# A nanobody against a Deinococcus NIPSNAP family protein

The nanobody in this study covered a surface of helix, loop and strand on a NIPSNAP family protein from Deinococcus. The surface combined an acidic patch, a helical face of aromatic and aliphatic side chains, and a largely nonpolar loop carrying a glutamate.

Target sequence: MFYEFRRYTTRPGQRDAWVQVMQGEILPYQTAQGMTYVASFTDDTDPDTYYWIRRFDSEAQRQELYAAVYDTDTWHALLARHGHLLAAEPHVTRLVPTAHSPLL

Starting nanobody: QVQLQESGGGLVQAGGSLRLSCAVSGITVSKLYVYWYRQAPGKQRELVAIIRRDGSTDYADSAKGRFTISRDNTKNTVYLQMDNLKPEDTAVYYCNANRIDFAYWGQGTQVTVSS

Modelled complex:
């Protein structure tokens, strides 16, 4: 079991639009395929930074869900419509909870 | 850094053939979902062909039977073979590659088909 902590950099002025795309299209699509959404955030001081977290039970599950979500015409159409909102490839950090973390 | 570079465009007579190339750097091309799009002046960009990570392909109706998308993993390149070209195929052709949640685009290559 592990988490993906994901940091996205949007183009200037586009973070609110990216939040709407995440809420309205991407998160519903990904959770319908079986991905576990944990939380999302905007950066308090950097107006172009968006964070979110999802959870996987294993590396094998992550690979299956990545294929089910990203290796699809549906996903590529989403990126063709909305990918211009992002300025750079997202940073992804893989996290394992500490023993007393409230997220397990 | 992932980069896409199209080449192989040019002027060709109707009924002729061209092969477009999309050279990929910064990532192994077999990890990508690769599209060819085209855009004629004053028209919307339209999908032409897809090659998926597993090598399966699909085509727009306007391209079926005339165009073939393929991938050469040793050259890290995707091709669009275009046969029996028509004046209505005149456009700028773009390759697009998607990796997870980020899309990469080439700068485009011009194809002009004379009657």
């Amino acid at each position: 079991m592990f988490y993906e902590f994901r940091r996205y950099t949007t183009r200037p002025g586009q973070r609110d639009a990216w939040v709407q795309v995440m809420q309205g299209e991407i998160l519903p699509y990904q959770t319908a395929q079986g991905m576990t959404y944990v939380a999302s955030f905007t950066d308090d001081t950097d107006p172009d930074t968006y964070y979110w977290i999802r959870r996987f039970d294993s590396e094998a599950q992550r690979q299956e869900l990545y294929a089910a979500v990203y290796d699809t015409d549906t996903w590529h159409a989403l990126l063709a419509r909305h990918g211009h909102l992002l300025a750079a490839e997202p940073h992804v950090t893989r996290l394992v909870p500490t023993a007393h973390s409230p997220l397990l | 850094q992932v980069q896409l570079q199209e080449s192989g465009g040019g002027l060709v007579q109707a009924g002729g053939s061209l092969r477009l190339s999309c050279a990929v750097s910064g990532i192994t091309v077999s990890k990508l979902y690769v599209y060819w799009y085209r855009q004629a002046p004053g028209k919307q960009r339209e999908l032409v062909a897809i090659i998926r990570r597993d090598g399966s392909t699909d085509y727009a109706d306007s391209a079926k039977g005339r165009f073939t998308i393929s991938r050469d993993n040793t050259k890290n390149t995707v091709y669009l073979q275009m046969d029996n070209l028509k004046p209505e195929d005149t456009a700028v052709y773009y390759c697009n590659a998607n990796r997870i949640d980020f899309a990469y685009w080439g700068q485009g290559t011009q194809v002009t088909v004379s009657s």

Numbering is sequential along each chain rather than by an antibody convention. At the outset, R52 and R53 of the binder's CDR2 formed salt bridges with target D73 and D71, while Y33 and Y35 of CDR1 lay against target H76. CDR3, from N98 to Y104, spanned the target's helical Y66, Y70, W75, H76 and L79, its strand residues R6 and Y8, and its loop from L86 to P90.

None of these nanobodies was made or assayed; all structures and binding effects were computed. Each round introduced substitutions into the best design so far, called the parent sequence, and was judged against it.

## Round 1: Y33W

Y33W, in CDR1, was predicted to improve binding. The tyrosine had packed against target D71 and H76. Tryptophan hydrogen-bonded to both and extended the packing to T72 and D73, so its broader ring probably covered this polar patch more completely. The variant became the parent sequence.

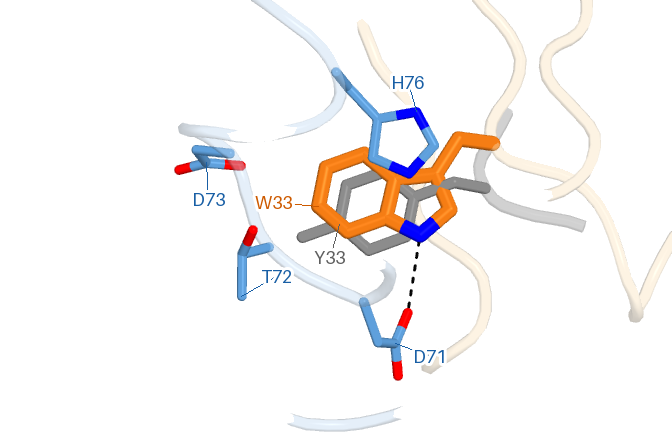
Y33W beside target D71, T72, D73 and H76, with the old side chain gray, the new one orange and target residues blue. Only one of the repeated predictions is pictured each time, with dashes for its possible hydrogen bonds; the text follows the consensus of the predictions, so the two can differ.

## Round 2: Y35W/R52G/N98P

Y35W/R52G/N98P, spanning all three CDRs, brought a large predicted loss, and no reliable complex emerged. In the parent, Y35 had grazed target H76, R52 had paired with D73, and N98 had hydrogen-bonded to H76. Glycine and proline could not reproduce those polar interactions, although the damage could not be assigned to any one substitution.

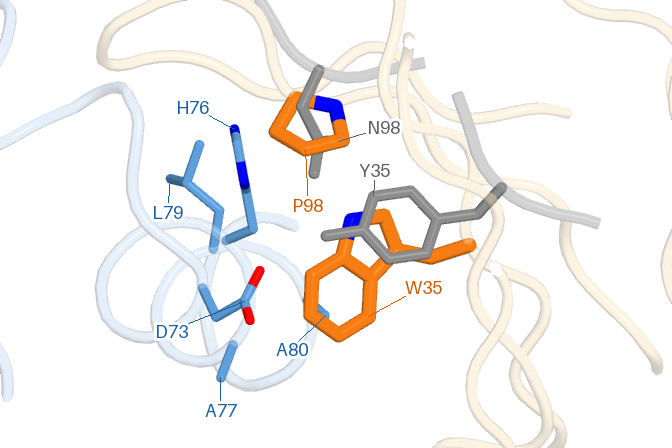
Y35W and N98P with target D73, H76, A77, L79 and A80.

## Round 3: N98H

N98H, in CDR3, left predicted binding essentially unchanged. Histidine kept the packing on target H76 and L79 but lacked the asparagine's hydrogen bond to H76. Elsewhere, binder Y35 gained a bond to H76 and CDR3 added packing on Y66 and Y70, while W33 lost its hydrogen bonds. These shifts may have cancelled out, and the parent was retained.

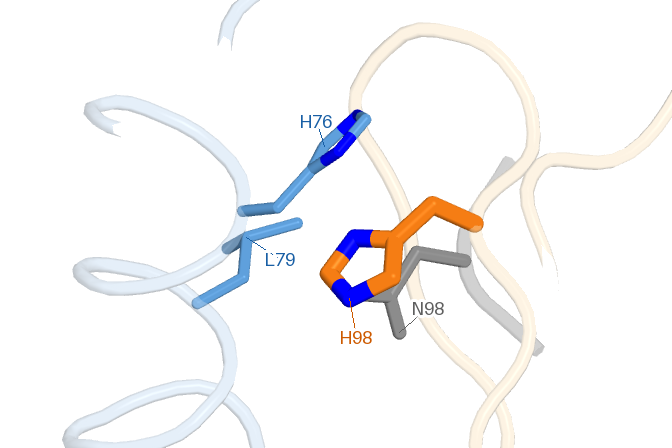
N98H beside target H76 and L79.

## Round 4: R99K/I100K/F102L

With R99K/I100K/F102L in CDR3, the modelled interface deteriorated sharply. R99 had formed a salt bridge with target E89, I100 had packed on Y70, and F102 had rested along L86 to E89. The variant could not be placed with confidence, leaving the contribution of each substitution unresolved.

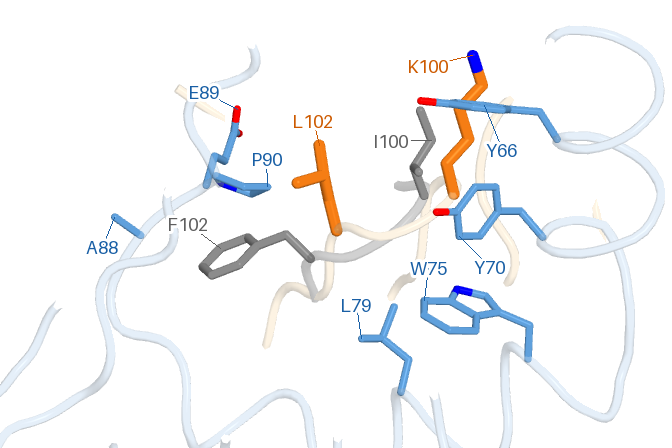
F102L and I100K with target Y66, Y70, W75, L79 and A88 to P90.

## Round 5: F102L

F102L alone was predicted to impair binding severely, again without a dependable pose. Leucine is hydrophobic, but it apparently could not replace the flat phenyl ring against target L86, A87, A88 and E89. This substitution was enough to account for the previous result, though it did not show that the two lysines were harmless.

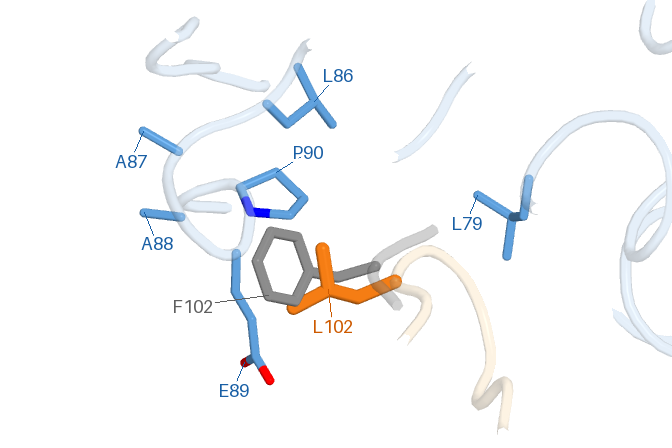
F102L beside target L79 and L86 to P90.

## Round 6: I100R

I100R, in CDR3, produced a large predicted gain. Arginine preserved the backbone hydrogen bond to target W75 and the packing on Y70, and also packed on Y66. Its long chain and flat guanidinium group are well suited to lying against aromatic rings, which may have helped. However, it also brought a positive charge near target R62, so the contacts did not fully explain the size of the gain. R100 joined W33 in the parent sequence.

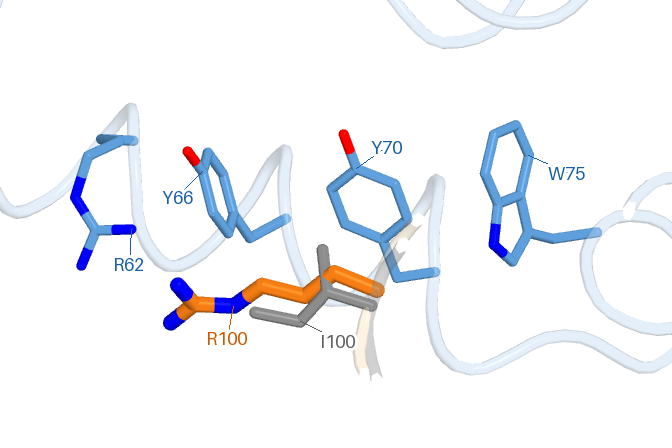
I100R among target R62, Y66, Y70 and W75.

## Round 7: Y104L

The predicted effect of Y104L, at the end of CDR3, was strongly negative. Tyrosine had packed on target E89 and hydrogen-bonded to it, whereas leucine made no lasting contact with the target. The shorter side chain probably lacked both the reach and the hydroxyl needed to engage the glutamate.

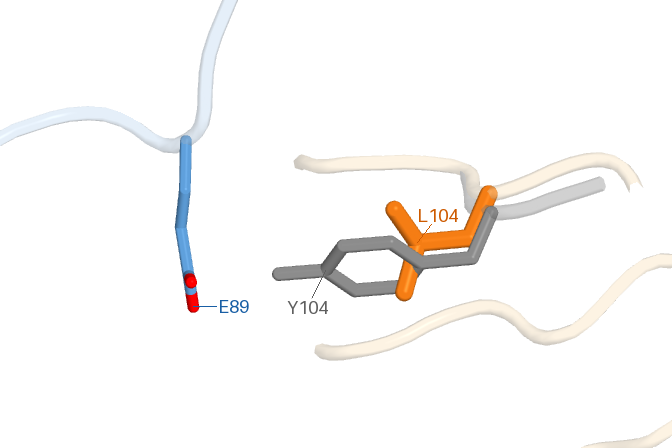
Y104L beside target E89.

## Round 8: R52I/R100K/Y104V

R52I/R100K/Y104V was far inferior by the score and yielded no trustworthy pose. Isoleucine could not keep the salt bridge to target D73, nor valine the hydrogen bond to E89. Lysine retained the charge at binder position 100 but lacked the guanidinium group. Any of these changes could have contributed.

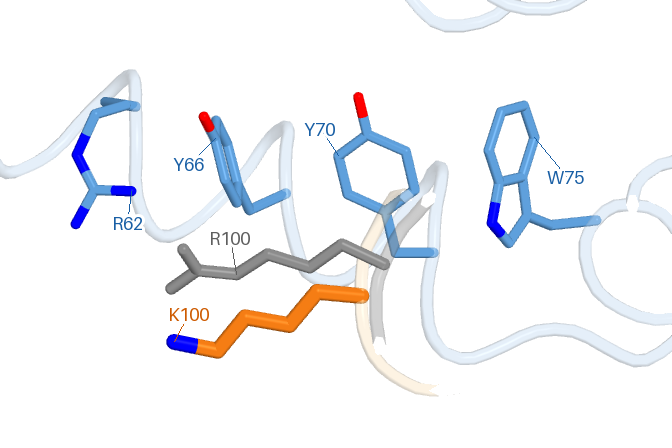
R100K among target R62, Y66, Y70 and W75.

## Round 9: W33E

W33E was predicted to impair binding heavily. Tryptophan had covered target D71, T72, D73 and H76, and with glutamate the binder had no well-defined placement. A likely reason was that the substitution both removed the ring and introduced a negative charge next to the target's aspartates.

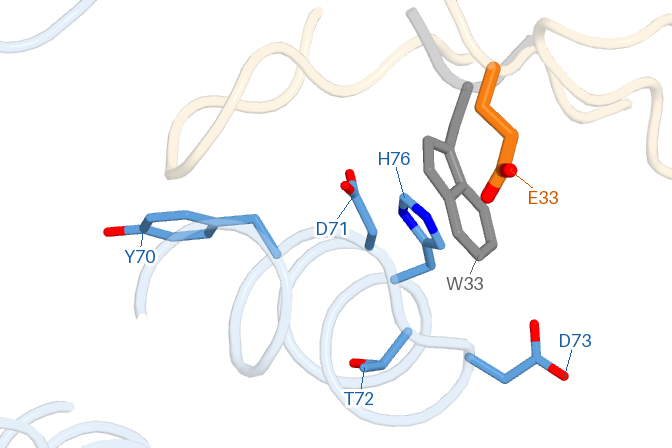
W33E near target Y70 to D73 and H76.

## Round 10: Y35V/R52K/Y104F

Y35V/R52K/Y104F resulted in a predicted loss. Valine gave up the packing of Y35 on target H76, while lysine maintained the salt bridge to D73. Phenylalanine, lacking the hydroxyl of Y104, lost the hydrogen bond to E89 and only brushed that residue. The substitutions were chemically modest, but their separate costs could not be read from this round.

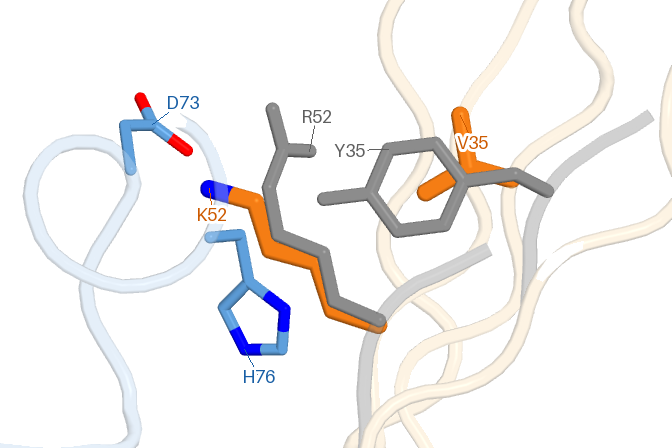
R52K and Y35V with target D73 and H76.

## Round 11: W33K

Under W33K, the modelled interface deteriorated greatly. Lysine formed a salt bridge with target D73, but the bridge from binder R52 to that aspartate disappeared, as did the tryptophan's packing. New hydrogen bonds from binder Y35 and Y37 to target H76 did not compensate. Complementary charge thus seemed a poor exchange for a broad ring, especially where the acid already had a partner.

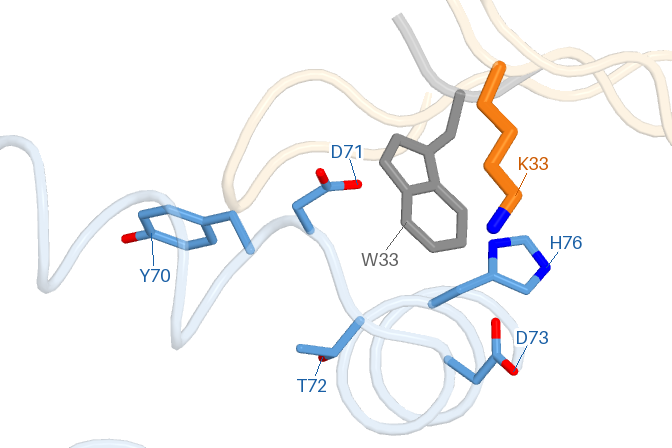
W33K near target Y70 to D73 and H76.

## Round 12: F102W

For F102W, the predicted effect was negative. Tryptophan kept the packing on target L86 to E89 and extended it to P90, but the salt bridge between binder R99 and target E89 was lost. The larger ring may have disturbed its neighbours, and wider contact did not amount to a better fit.

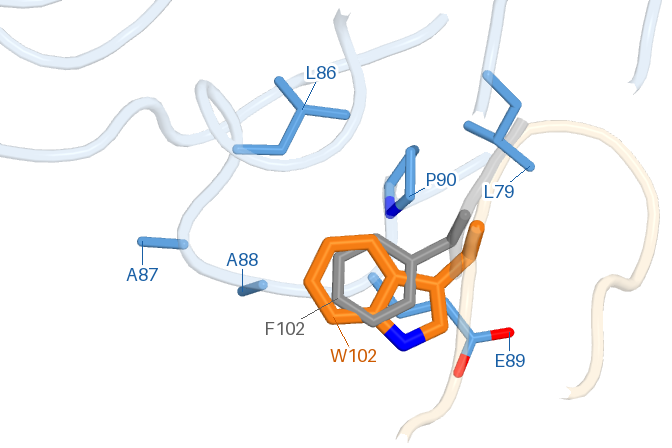
F102W beside target L79 and L86 to P90.

## Round 13: F102H

F102H led to a large predicted loss. Histidine hydrogen-bonded to the backbone of target A88 and packed on A88 and E89, but no longer reached L86 or A87. Together with the leucine and tryptophan results, this suggested that the site preferred a nonpolar ring of phenylalanine's size.

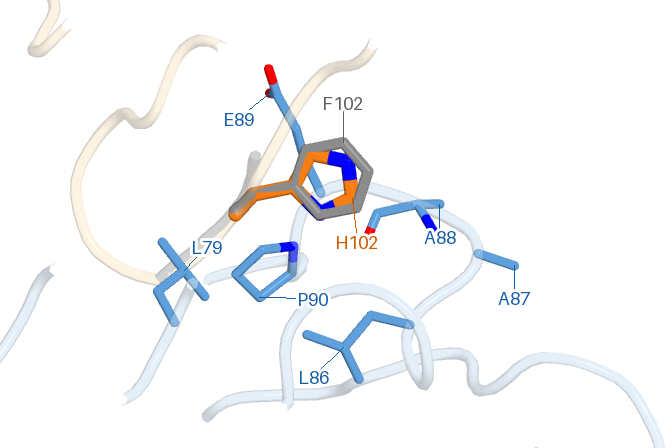
F102H beside target L79 and L86 to P90.

## Round 14: W33N

W33N was inferior to the parent sequence by the score. Asparagine kept the hydrogen bond to target D71 but none of the tryptophan's packing. Binder Y37 gained contact with target H76, while N98 lost its packing there. The hydrogen bond alone appeared insufficient, although this neutral side chain cost less than either charged one.

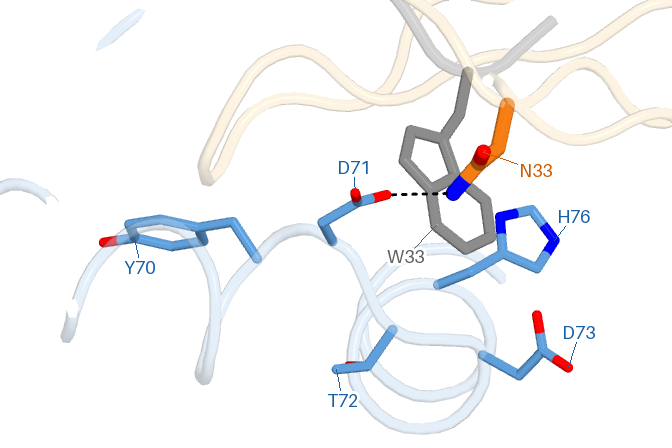
W33N near target Y70 to D73 and H76.

## Round 15: R52K

R52K on its own was predicted to impair binding. Both side chains formed a salt bridge with target D73, so the contacts offered no explanation. Arginine can share its charge across several hydrogen-bond donors and may have met the carboxylate with better geometry. This substitution could account for at least part of the loss in round 10.

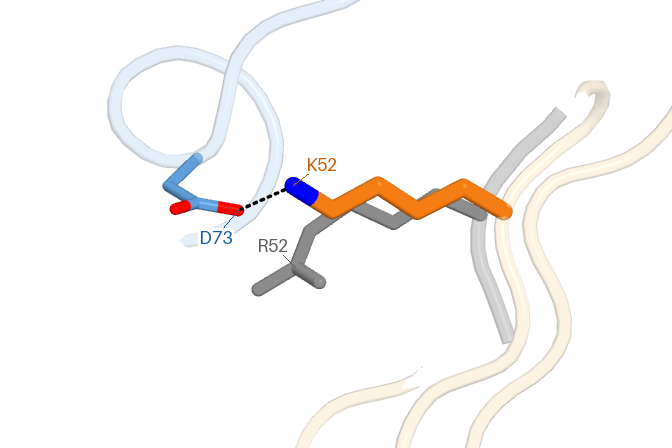
R52K beside target D73.

## Round 16: N98L

The modelled interface deteriorated substantially with N98L. Leucine still packed on target H76 and L79 but could not hydrogen-bond to H76. Binder W33 also lost its bond to target D71, and A103 its packing on L79. Since histidine had been tolerated without that bond to H76, the cause may have been leucine's shape or nonpolar character rather than the missing bond alone.

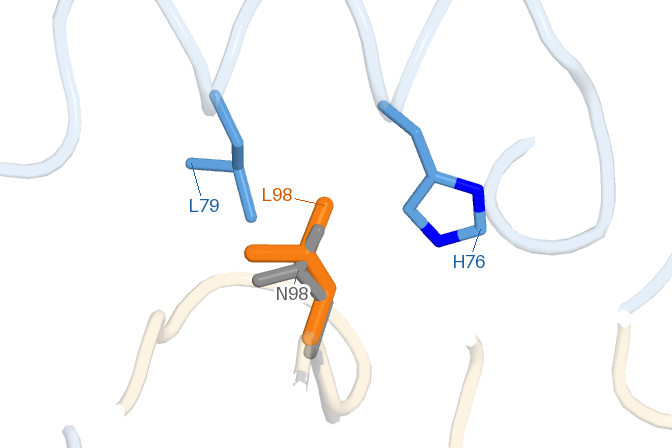
N98L beside target H76 and L79.

## Round 17: S30Y/W33Y/N98H

S30Y/W33Y/N98H gave a predicted loss. Binder position 30, in CDR1, made no stable target contact with either side chain. Y33 packed only on target H76, leaving D71 to D73 without the ring's cover, while H98 hydrogen-bonded to H76 and packed on H76, L79 and A80. The smaller ring at position 33 was a plausible cause, but was not isolated here.

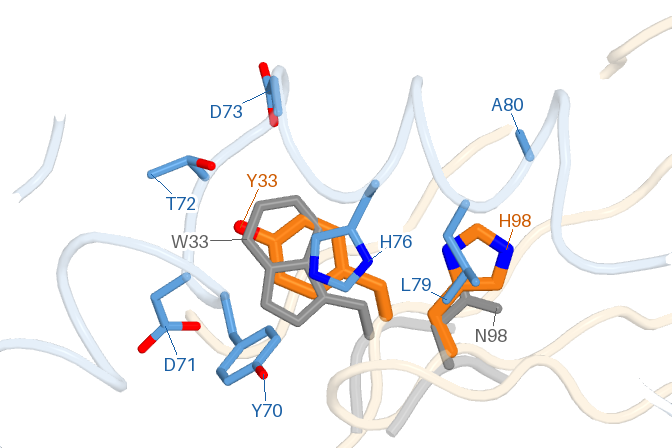
W33Y and N98H with target Y70 to D73, H76, L79 and A80.

## Round 18: W33Y

The reversion W33Y alone had a strongly negative predicted effect. Tyrosine kept the hydrogen bond to target D71 and the packing on D71, T72 and H76, losing only the contact with D73. The direction agreed with round 1, but the contacts did not explain why the loss was so large, or why it exceeded that of round 17.

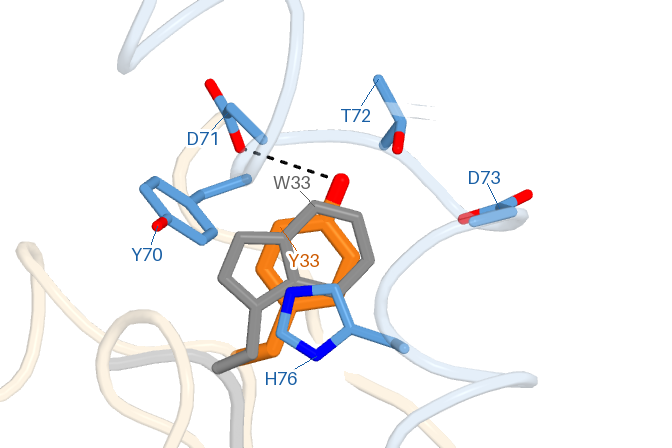
W33Y near target Y70 to D73 and H76.

## Round 19: T28S/N98H/A103Q

T28S/N98H/A103Q was predicted to improve binding. Position 28, in CDR1, had no persistent target contact before or after. H98 kept the hydrogen bond to target H76 and extended the packing to A80, while Q103 in CDR3 lay on G83 instead of L79. Binder F102 gained contact with target P90, although the W33 bond to D71 and the R99 bridge to E89 were lost. Wider coverage of the helix may have helped, but no substitution could be credited alone, and N98H had been neutral in an earlier parent. All three were carried forward.

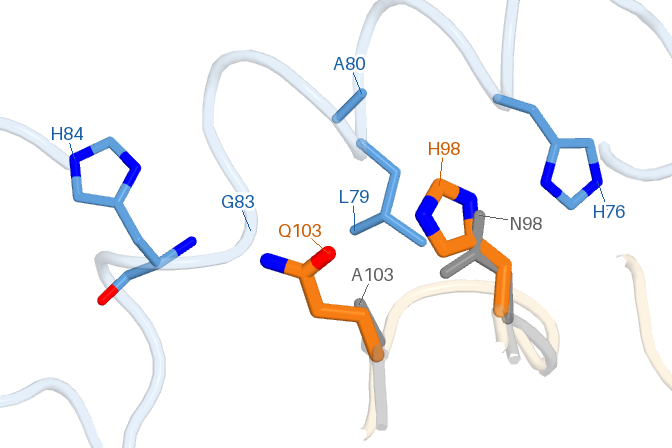
N98H and A103Q with target H76, L79, A80, G83 and H84.

## The final design

The best design overall was that of round 19, carrying T28S/Y33W/N98H/I100R/A103Q. It was far superior to the starting nanobody by the score, and its interface was modelled with confidence.

Final nanobody: QVQLQESGGGLVQAGGSLRLSCAVSGISVSKLWVYWYRQAPGKQRELVAIIRRDGSTDYADSAKGRFTISRDNTKNTVYLQMDNLKPEDTAVYYCNAHRRDFQYWGQGTQVTVSS

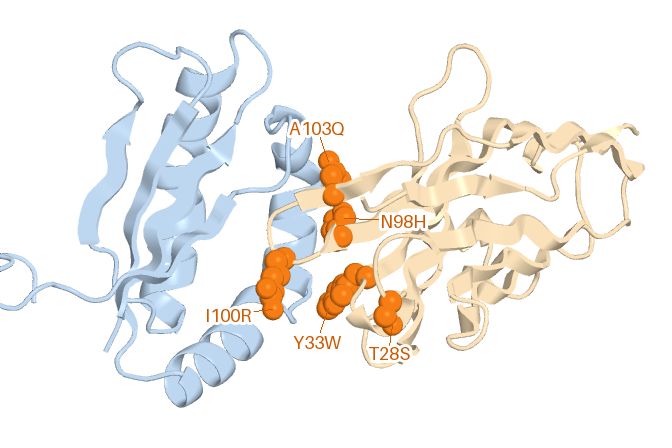
The whole final complex, with the target pale blue, the binder pale orange and the side chains that differ from the start shown as orange spheres.

## What the predictions favored on this target

At the target's D71 to H76 patch, the predictions favored tryptophan at binder position 33 over every smaller or charged alternative tried. Arginine was preferred to lysine at position 52, opposite D73. Binder R53 paired with target D71 in both the starting and final designs, but was never varied.

Along the helical face, the predictions favored arginine over isoleucine at binder position 100, against target Y66 and Y70, despite the nearby R62. Position 98 accepted polar asparagine or histidine beside target H76 and L79. Glutamine at 103 was supported only as part of a combination.

At the target's L86 to P90 loop, the preferred residues were phenylalanine at binder position 102 and tyrosine at 104, with its hydroxyl available to E89. Binder D101 engaged target R6 and Y8, though its importance went untested.

The predictions argued against a charge at position 33, leucine at 98, 102 or 104, and a larger or more polar ring at 102. An added salt bridge or hydrogen bond did not make up for lost aromatic packing at either 33 or 102.